Client: The target is fatty-acid oxidation protein subunit alpha from Bacteroidota, possibly a single domain of it.

Target sequence: MEKLTRYQDAVINFMRRYVAETSQEIYHDEVQRRVLIDRENNSFQLLSSGWRGNHYLFGPIFHFDLIDGKIWIQCNNTEREIVDELMADGVDRQDIVLGFVAPAARAFSGFAVA

Starting minibinder: MKRLKKVEELAKELEEKGFDVHVIYEDEEREELAIVIIISKKIVEKFDNKREAKKYGRKVAEEFIEALPEHLKERAEVYNYKPDGKIRAIIQVS

Structure prediction before any mutation:
Amino acid sequence: MEKLTRYQDAVINFMRRYVAETSQEIYHDEVQRRVLIDRENNSFQLLSSGWRGNHYLFGPIFHFDLIDGKIWIQCNNTEREIVDELMADGVDRQDIVLGFVAPAARAFSGFAVA
Amino acid sequence: MKRLKKVEELAKELEEKGFDVHVIYEDEEREELAIVIIISKKIVEKFDNKREAKKYGRKVAEEFIEALPEHLKERAEVYNYKPDGKIRAIIQVS
């Protein structure tokens, strides 16, 4: 339970840090970014939504699920080094799963398979 | 299938240059696969910092993608990580 809360905080803090550090890069856009936090269901997402000119943007920038004490990175639509930042915040490498990587390839990722 | 043969040829060429390469078929009918390129710690240590080493890993993966058949190239995504002192560049064809 203490570990679970730490990992929840790590993904939430990562997303908040990302938004804060990139807020000056969004200029004259109607696009908003919302940190969605569901501690009860262990699901966490940074959602992008809105119009950029004539293009409607709606989708996750990041998505994390905590499953059986591990952080599943389900989506990273940035060049940001999520795994490095999580490990710097004390997440064990073996508690990270690259959920977007096909299951058979995860054995070669250097992170947990599940 | 002849298109998957090209992937295997490219992987073998990279292995002959000293990289550890794994081709993993997820769905052969849909040509869904992953190519994992593992770059040794000895090579990684030649770079001055983590950022430059990761750029090298991405370059290796992108050159692999550029040589792929066009229909696979358009479906390819690169994920590039350094979890254990080695670079693990994962090309996922979805």

Consultant: Every structure and binding outcome here is a computed prediction, with no measurement behind it.

Client: The first round is K54H. Is the variant predicted to retain, exceed or fall short of the starting design's binding?

Consultant: It falls short. Lys54, in the binder's third helix, forms salt bridges with the target's Glu81 and Asp84. His54 only rests against the target's Glu79, and the binder's Tyr81 also loses touch with target Phe100. Histidine is shorter and mostly uncharged, so it probably suits this acidic patch less well.

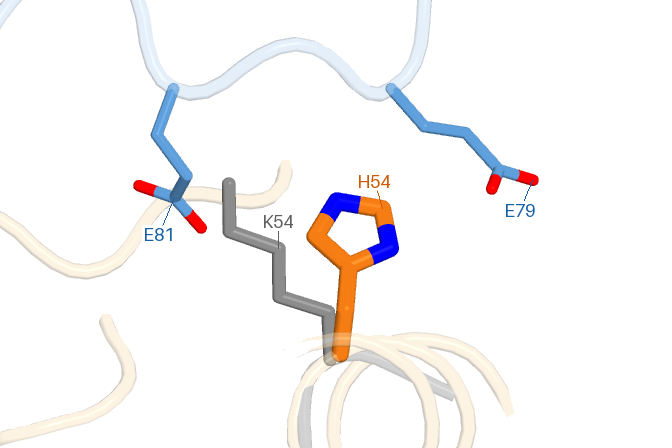
K54H near target Glu79 and Glu81, with the old binder laid onto the new pose, the old side chain gray, the new one orange and target residues blue. Only one of the repeated predictions is pictured each time, with dashes for its possible hydrogen bonds; some don't hold up in repeat predictions, and the text doesn't count them.

Client: Weaker or stronger in the predictions: the binder with R88M?

Consultant: Much weaker. Arg88, on the binder's fourth strand, hydrogen-bonds to the backbone of target Phe108 and lies against Ser109 and Gly110. With methionine, no reliable bound arrangement emerges, so there are no new contacts to compare. Arginine's broad, flat tip may fit this surface in a way that a slender methionine cannot.

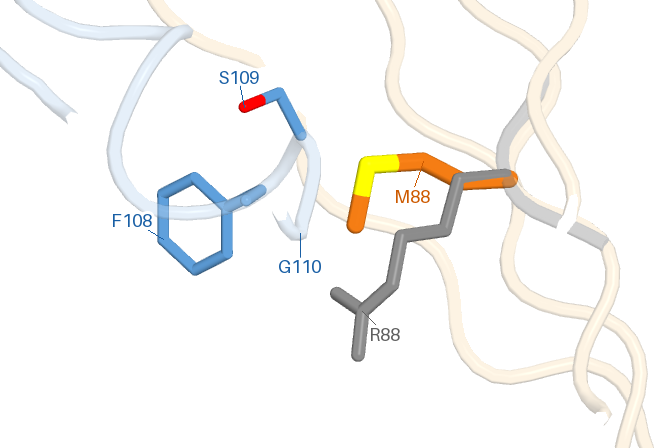
R88M laid onto the earlier design's pose, beside target Phe108, Ser109 and Gly110.

Client: Do I24A, Y79F and R88E together weaken or strengthen predicted binding?

Consultant: They weaken it sharply, and the binder's placement is again uncertain. Alanine trims binder Ile24, which meets the target's helical Ala104, Ala105 and Phe108. Phenylalanine removes the hydroxyl from binder Tyr79, next to target Phe100, and glutamate reverses the charge at binder position 88. Lost packing and the charge reversal are both plausible causes, but this round cannot separate the substitutions.

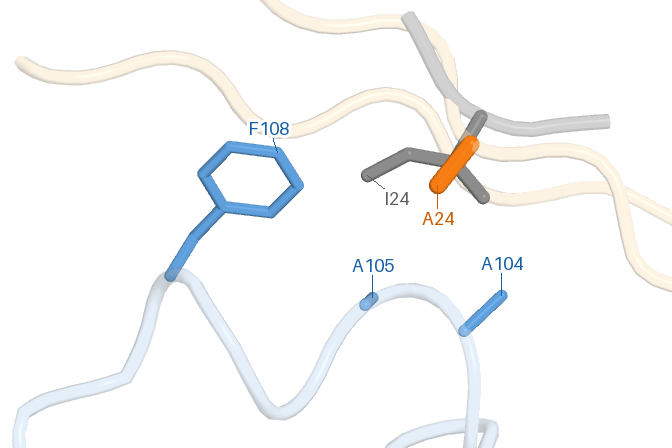
I24A with target Ala104, Ala105 and Phe108.

Client: If we swap in Y81Q, does the modelled binder hold onto the target any differently?

Consultant: Yes, it loses some hold. Tyr81, on the binder's third strand, sits among the target's hydrophobic Val83, Leu98, Phe100 and Phe111. Gln81 still reaches Leu98 and Phe111 but leaves Val83 and Phe100. A flexible, polar side chain probably fills this site less well than the tyrosine ring does.

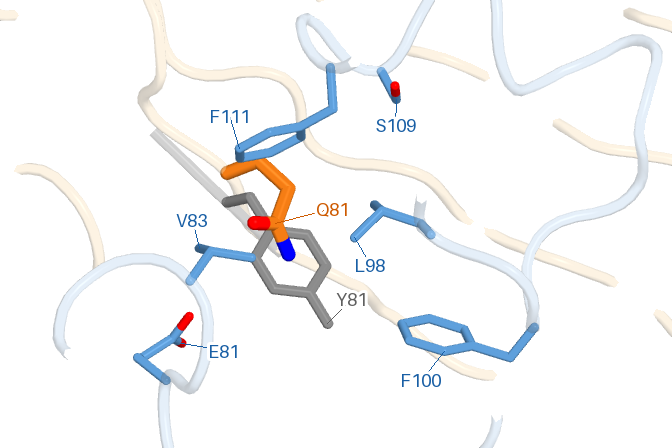
Y81Q with target Val83, Leu98, Phe100 and Phe111 among the surrounding residues.

Client: Is the Y81W variant predicted to bind less well than the current lead?

Consultant: Yes, far weaker binding is predicted. In place of tyrosine's contacts with that hydrophobic cluster, tryptophan yields no trustworthy complex. Being aromatic is apparently not enough. The double ring may be too bulky or awkwardly shaped for the site, though there is no dependable structure to confirm that.

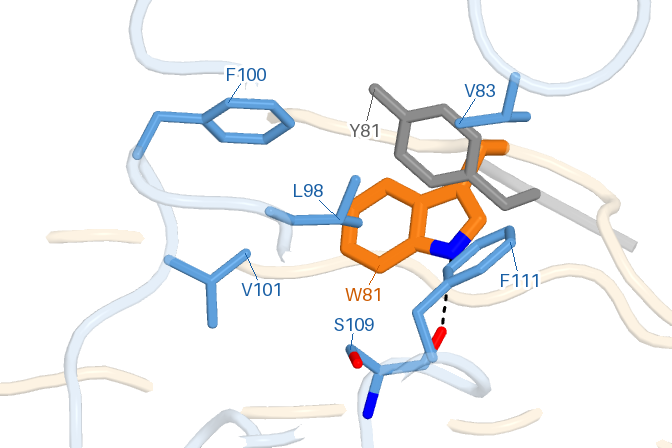
Y81W with nearby target residues, including Val83, Leu98, Phe100 and Phe111.

Client: This round combines Y79H, Y81L and D84E. Does predicted binding match, exceed or fall short of the current lead's?

Consultant: It falls short. The binder's His79 keeps target Phe100, while its Leu81 keeps Leu98 and Phe100 but gives up Val83 and Phe111. Its loop residue 84 only grazes target Arg93, as either aspartate or glutamate.

Elsewhere, binder Lys54 loses its packing with Glu81 and its salt bridge to target Asp84, and binder Pro83 no longer rests on Arg93. Binder Lys50 and Gln92 gain packing with Glu81 and Ala102, respectively. Leucine's smaller coverage is a plausible cause, but it is not isolated.

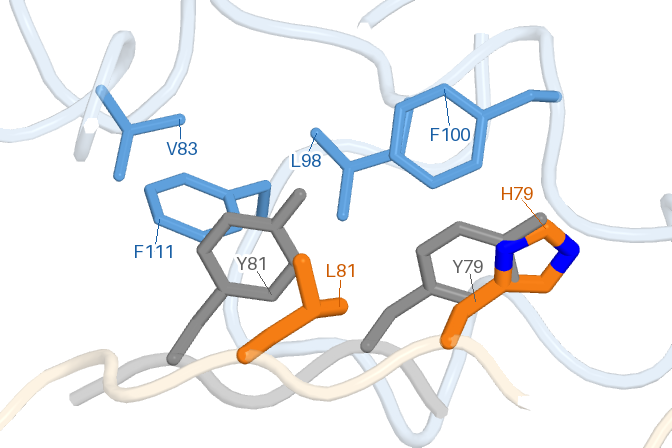
Y81L and Y79H with target Val83, Leu98, Phe100 and Phe111.

Client: Weaker or stronger with Y79H alone?

Consultant: Neither; predicted binding is about the same, so the starting design remains the current lead. The binder's His79 lies against target Phe100 as tyrosine did, although its Tyr81 slips away from that residue. A smaller ring seems sufficient here, which points toward Y81L, D84E or the combination as the cause of the previous round's drop.

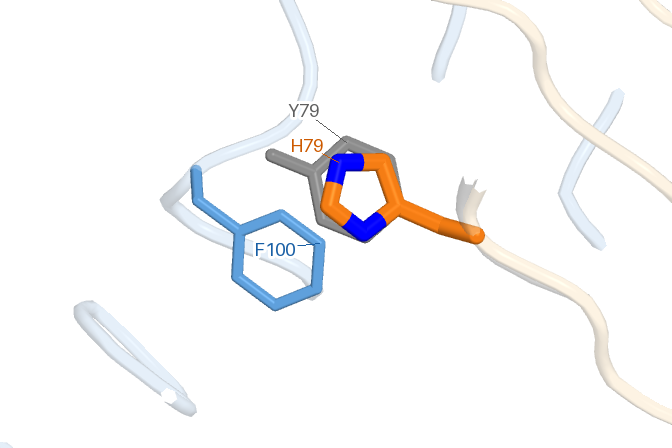
Y79H beside target Phe100.

Client: Does K82V weaken or strengthen computed binding?

Consultant: It strengthens it, and the variant becomes the current lead. Neither lysine nor valine at this position on the binder's third strand makes a lasting target contact, so the contacts don't explain the gain. Valine favors β-strands and might steady the segment carrying Tyr81 and Pro83.

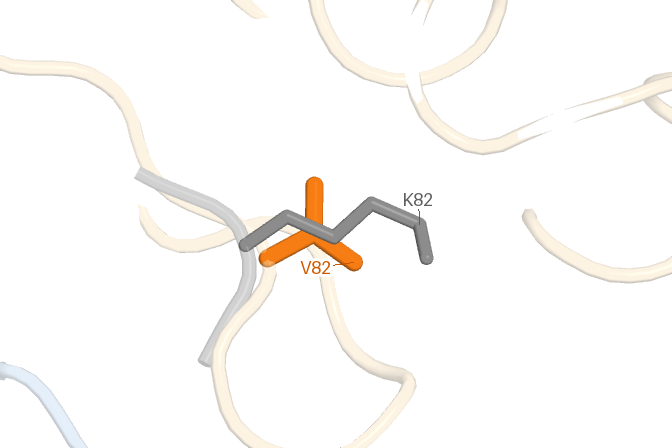
K82V, with no target residue close enough to be drawn.

Client: If we swap R88Q into that design, does its predicted hold change?

Consultant: Yes, it loses a great deal. The binder's Gln88 keeps the hydrogen bond to target Phe108's backbone and the contact with Ser109, but leaves Gly110. Binder Ile90 loses Ser109, and binder Gln92 loses its hydrogen bonds to the backbone of Phe100 and Ala102.

New links, from binder Lys54 to the Glu79 backbone and from binder Asp84 to Arg93, fail to compensate. Keeping the Phe108 hydrogen bond is therefore not enough. The smaller side chain may change how the whole fourth strand sits.

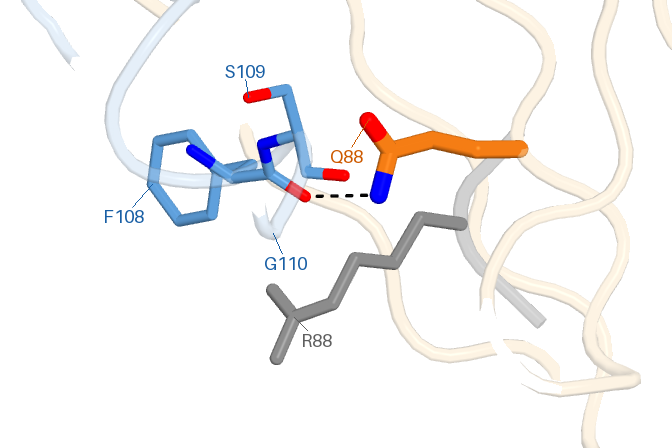
R88Q with target Phe108, Ser109 and Gly110.

Client: Is weaker binding predicted with I90L?

Consultant: No, comparable binding is predicted, and the current lead keeps Ile90. On the binder's fourth strand, both isoleucine and leucine touch target Val101 and Ser109. They share size and hydrophobicity, and the site seems indifferent to where the side chain branches.

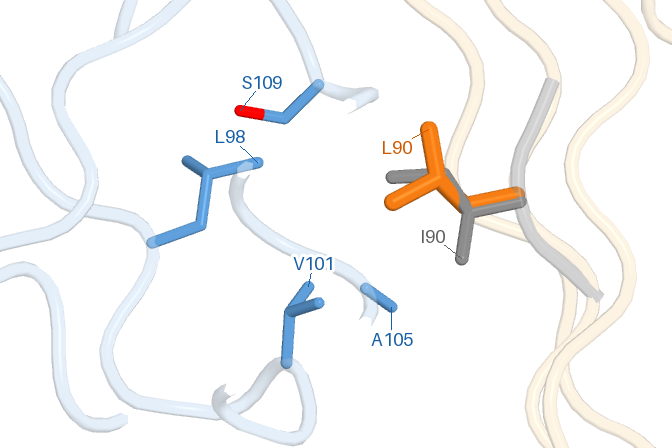
I90L with target Leu98, Val101, Ala105 and Ser109.

Client: Now E26F, I38W and K54R together. Do they retain, exceed or fall short of the current lead's predicted binding?

Consultant: They fall far short. The binder's Phe26 touches target Ala102, as glutamate did. Where binder Ile38 only brushed Phe108, Trp38 presses against it and hydrogen-bonds to its backbone. Binder Arg54 keeps the Glu81 salt bridge and adds a hydrogen bond to the Glu79 backbone, but loses target Asp84.

Meanwhile, binder Tyr81 gains a hydrogen bond to the Ser109 backbone, Arg88 loses Gly110, and Ile90 loses Ser109. The added bulk may unsettle the fit despite the new bonds, but no single substitution can be blamed.

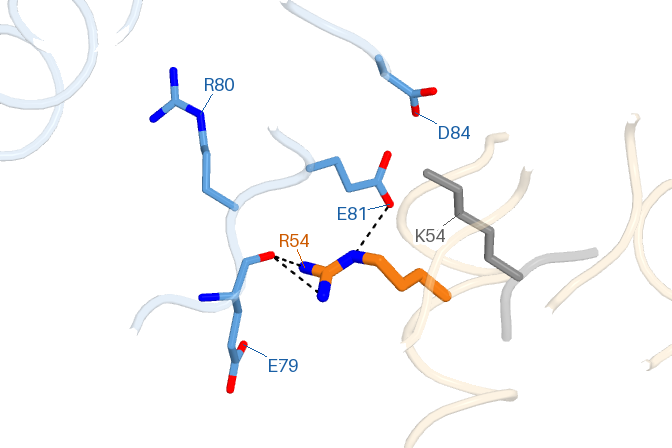
K54R with target Glu79, Arg80, Glu81 and Asp84.

Client: Weaker or stronger: the modelled binder with A34V?

Consultant: Weaker. Ala34, on the binder's second strand, just skims target Ala105, and valine makes firmer contact. Binder Tyr81 gains the hydrogen bond to Ser109's backbone, while Ile90 loses touch with Ser109. One possible reading is that the target's helix already lies close, so extra volume nudges it out of position.

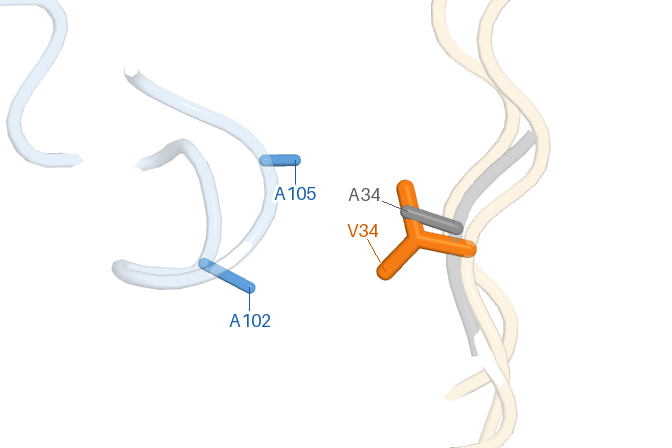
A34V with target Ala102 and Ala105.

Client: Does P83L weaken or strengthen predicted binding?

Consultant: It strengthens it, so Leu83 joins Val82 in the current lead. On the binder's third strand, leucine keeps proline's packing with target Arg93, Gly110 and Phe111, though the backbone hydrogen bond to Arg93 goes. Binder Tyr79 now reaches Leu98, Tyr81 hydrogen-bonds to the Ser109 backbone, and the binder's Asp84 forms a salt bridge with Arg93.

Binder Arg88 loses Gly110 and Ile90 loses Ser109, as in the triple substitution just discussed, so those losses alone don't decide an outcome. Leucine's longer side chain and freer backbone may let the strand settle more snugly.

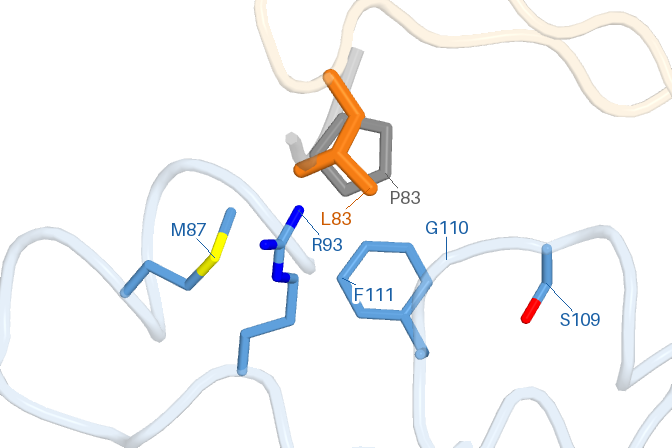
P83L with target Met87, Arg93, Ser109, Gly110 and Phe111.

Client: If we swap in Y56F, does the modelled binder hold on any differently?

Consultant: Not really; its predicted hold is much as before, and Tyr56 stays. This position in the binder's third helix has no persistent target contact with either ring, so the hydroxyl appears to matter little for binding.

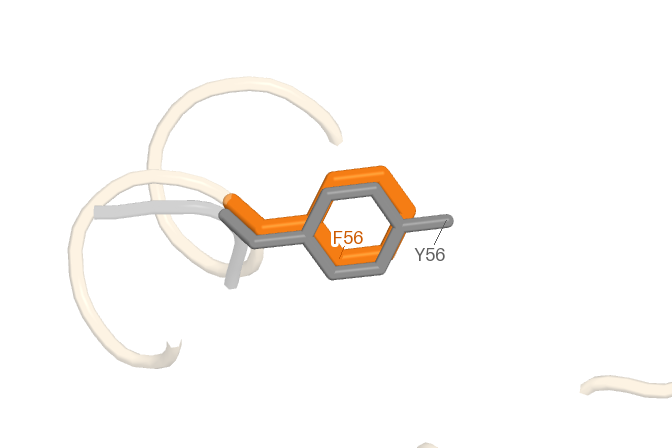
Y56F, with no target residue near enough to be drawn.

Client: Is the I87V variant expected to bind less well than the current lead?

Consultant: No, similar binding is expected, and Ile87 stays. Although it adjoins the binder's Arg88, neither side chain here consistently meets the target. Both are β-branched and probably support the strand equally well.

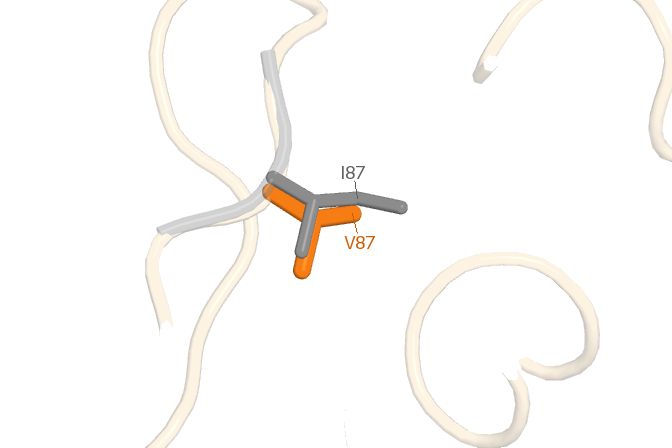
I87V, with no target residue within drawing range.

Client: Take E26L, E28D and R88Y together. Does predicted binding match, exceed or fall short of the current lead's?

Consultant: It exceeds it, and all three are carried forward. Leu26, on the binder's first strand, keeps the contact with target Ala102, a nonpolar partner that may suit leucine better than glutamate. Binder loop residue 28 has no regular target contact before or after.

The binder's Tyr88 rests against Ser109 without arginine's hydrogen bond to Phe108, so neither that bond nor the positive charge is indispensable in this design. The ring may stand in for arginine's flat tip, but none of these substitutions can be credited individually.

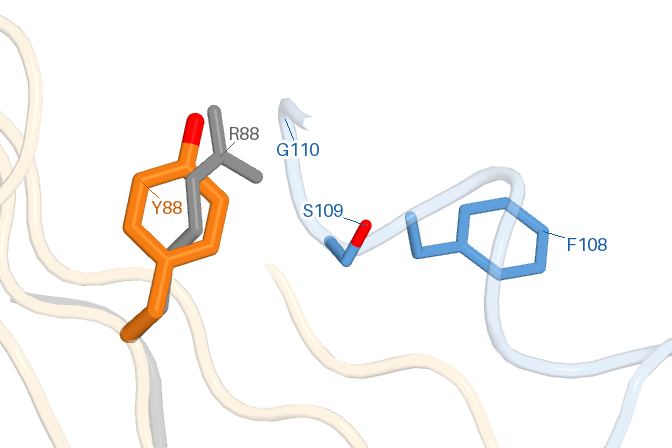
R88Y with target Phe108, Ser109 and Gly110.

Client: Which design is best overall?

Consultant: That last one, carrying E26L, E28D, K82V, P83L and R88Y. It is predicted to bind far better than the starting design, and its interface is modelled with confidence.

Final sequence: MKRLKKVEELAKELEEKGFDVHVIYLDDEREELAIVIIISKKIVEKFDNKREAKKYGRKVAEEFIEALPEHLKERAEVYNYVLDGKIYAIIQVS

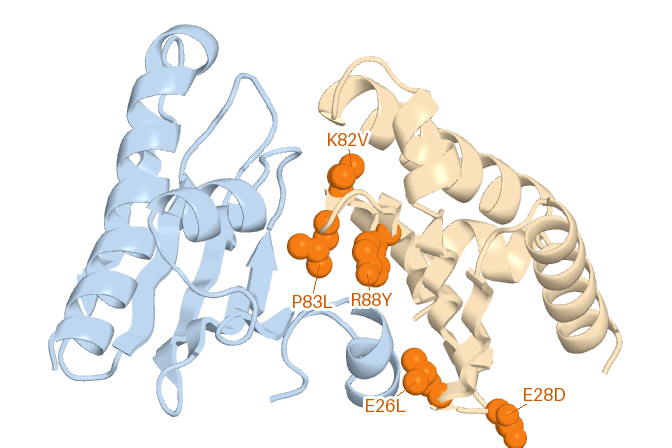
The whole final complex, with the target pale blue, the binder pale orange and side chains that differ from the start as orange spheres.

Client: What does this target want from a binder?

Consultant: The predictions favor a closely fitted, largely hydrophobic sheet. Binder Tyr81 suits the target's Leu98 and Phe111, with a ring at position 79 against Phe100. Binder Leu83 covers Met87, Arg93, Gly110 and Phe111, perhaps helped indirectly by Val82. The binder's His22, Ile24 and Val36 surround Phe108, and its Leu26 meets Ala102. Position 88 seems to prefer a large, flat-ended side chain against Ser109, while position 90 accepts isoleucine or leucine against Val101.

Polar contacts complete the modelled interface. Binder Gln92 hydrogen-bonds to the backbone of Phe100 and Ala102. Binder Lys50, Lys54 and Arg58 pair with the target's Asp84, Glu81 and Glu79, respectively, and the binder's own Asp84 pairs with Arg93.

On the binder, the predictions argue against histidine at 54, glutamine or tryptophan at 81, methionine or glutamine at 88, and valine at 34. They favor a good overall fit over simply adding bulk or hydrogen bonds.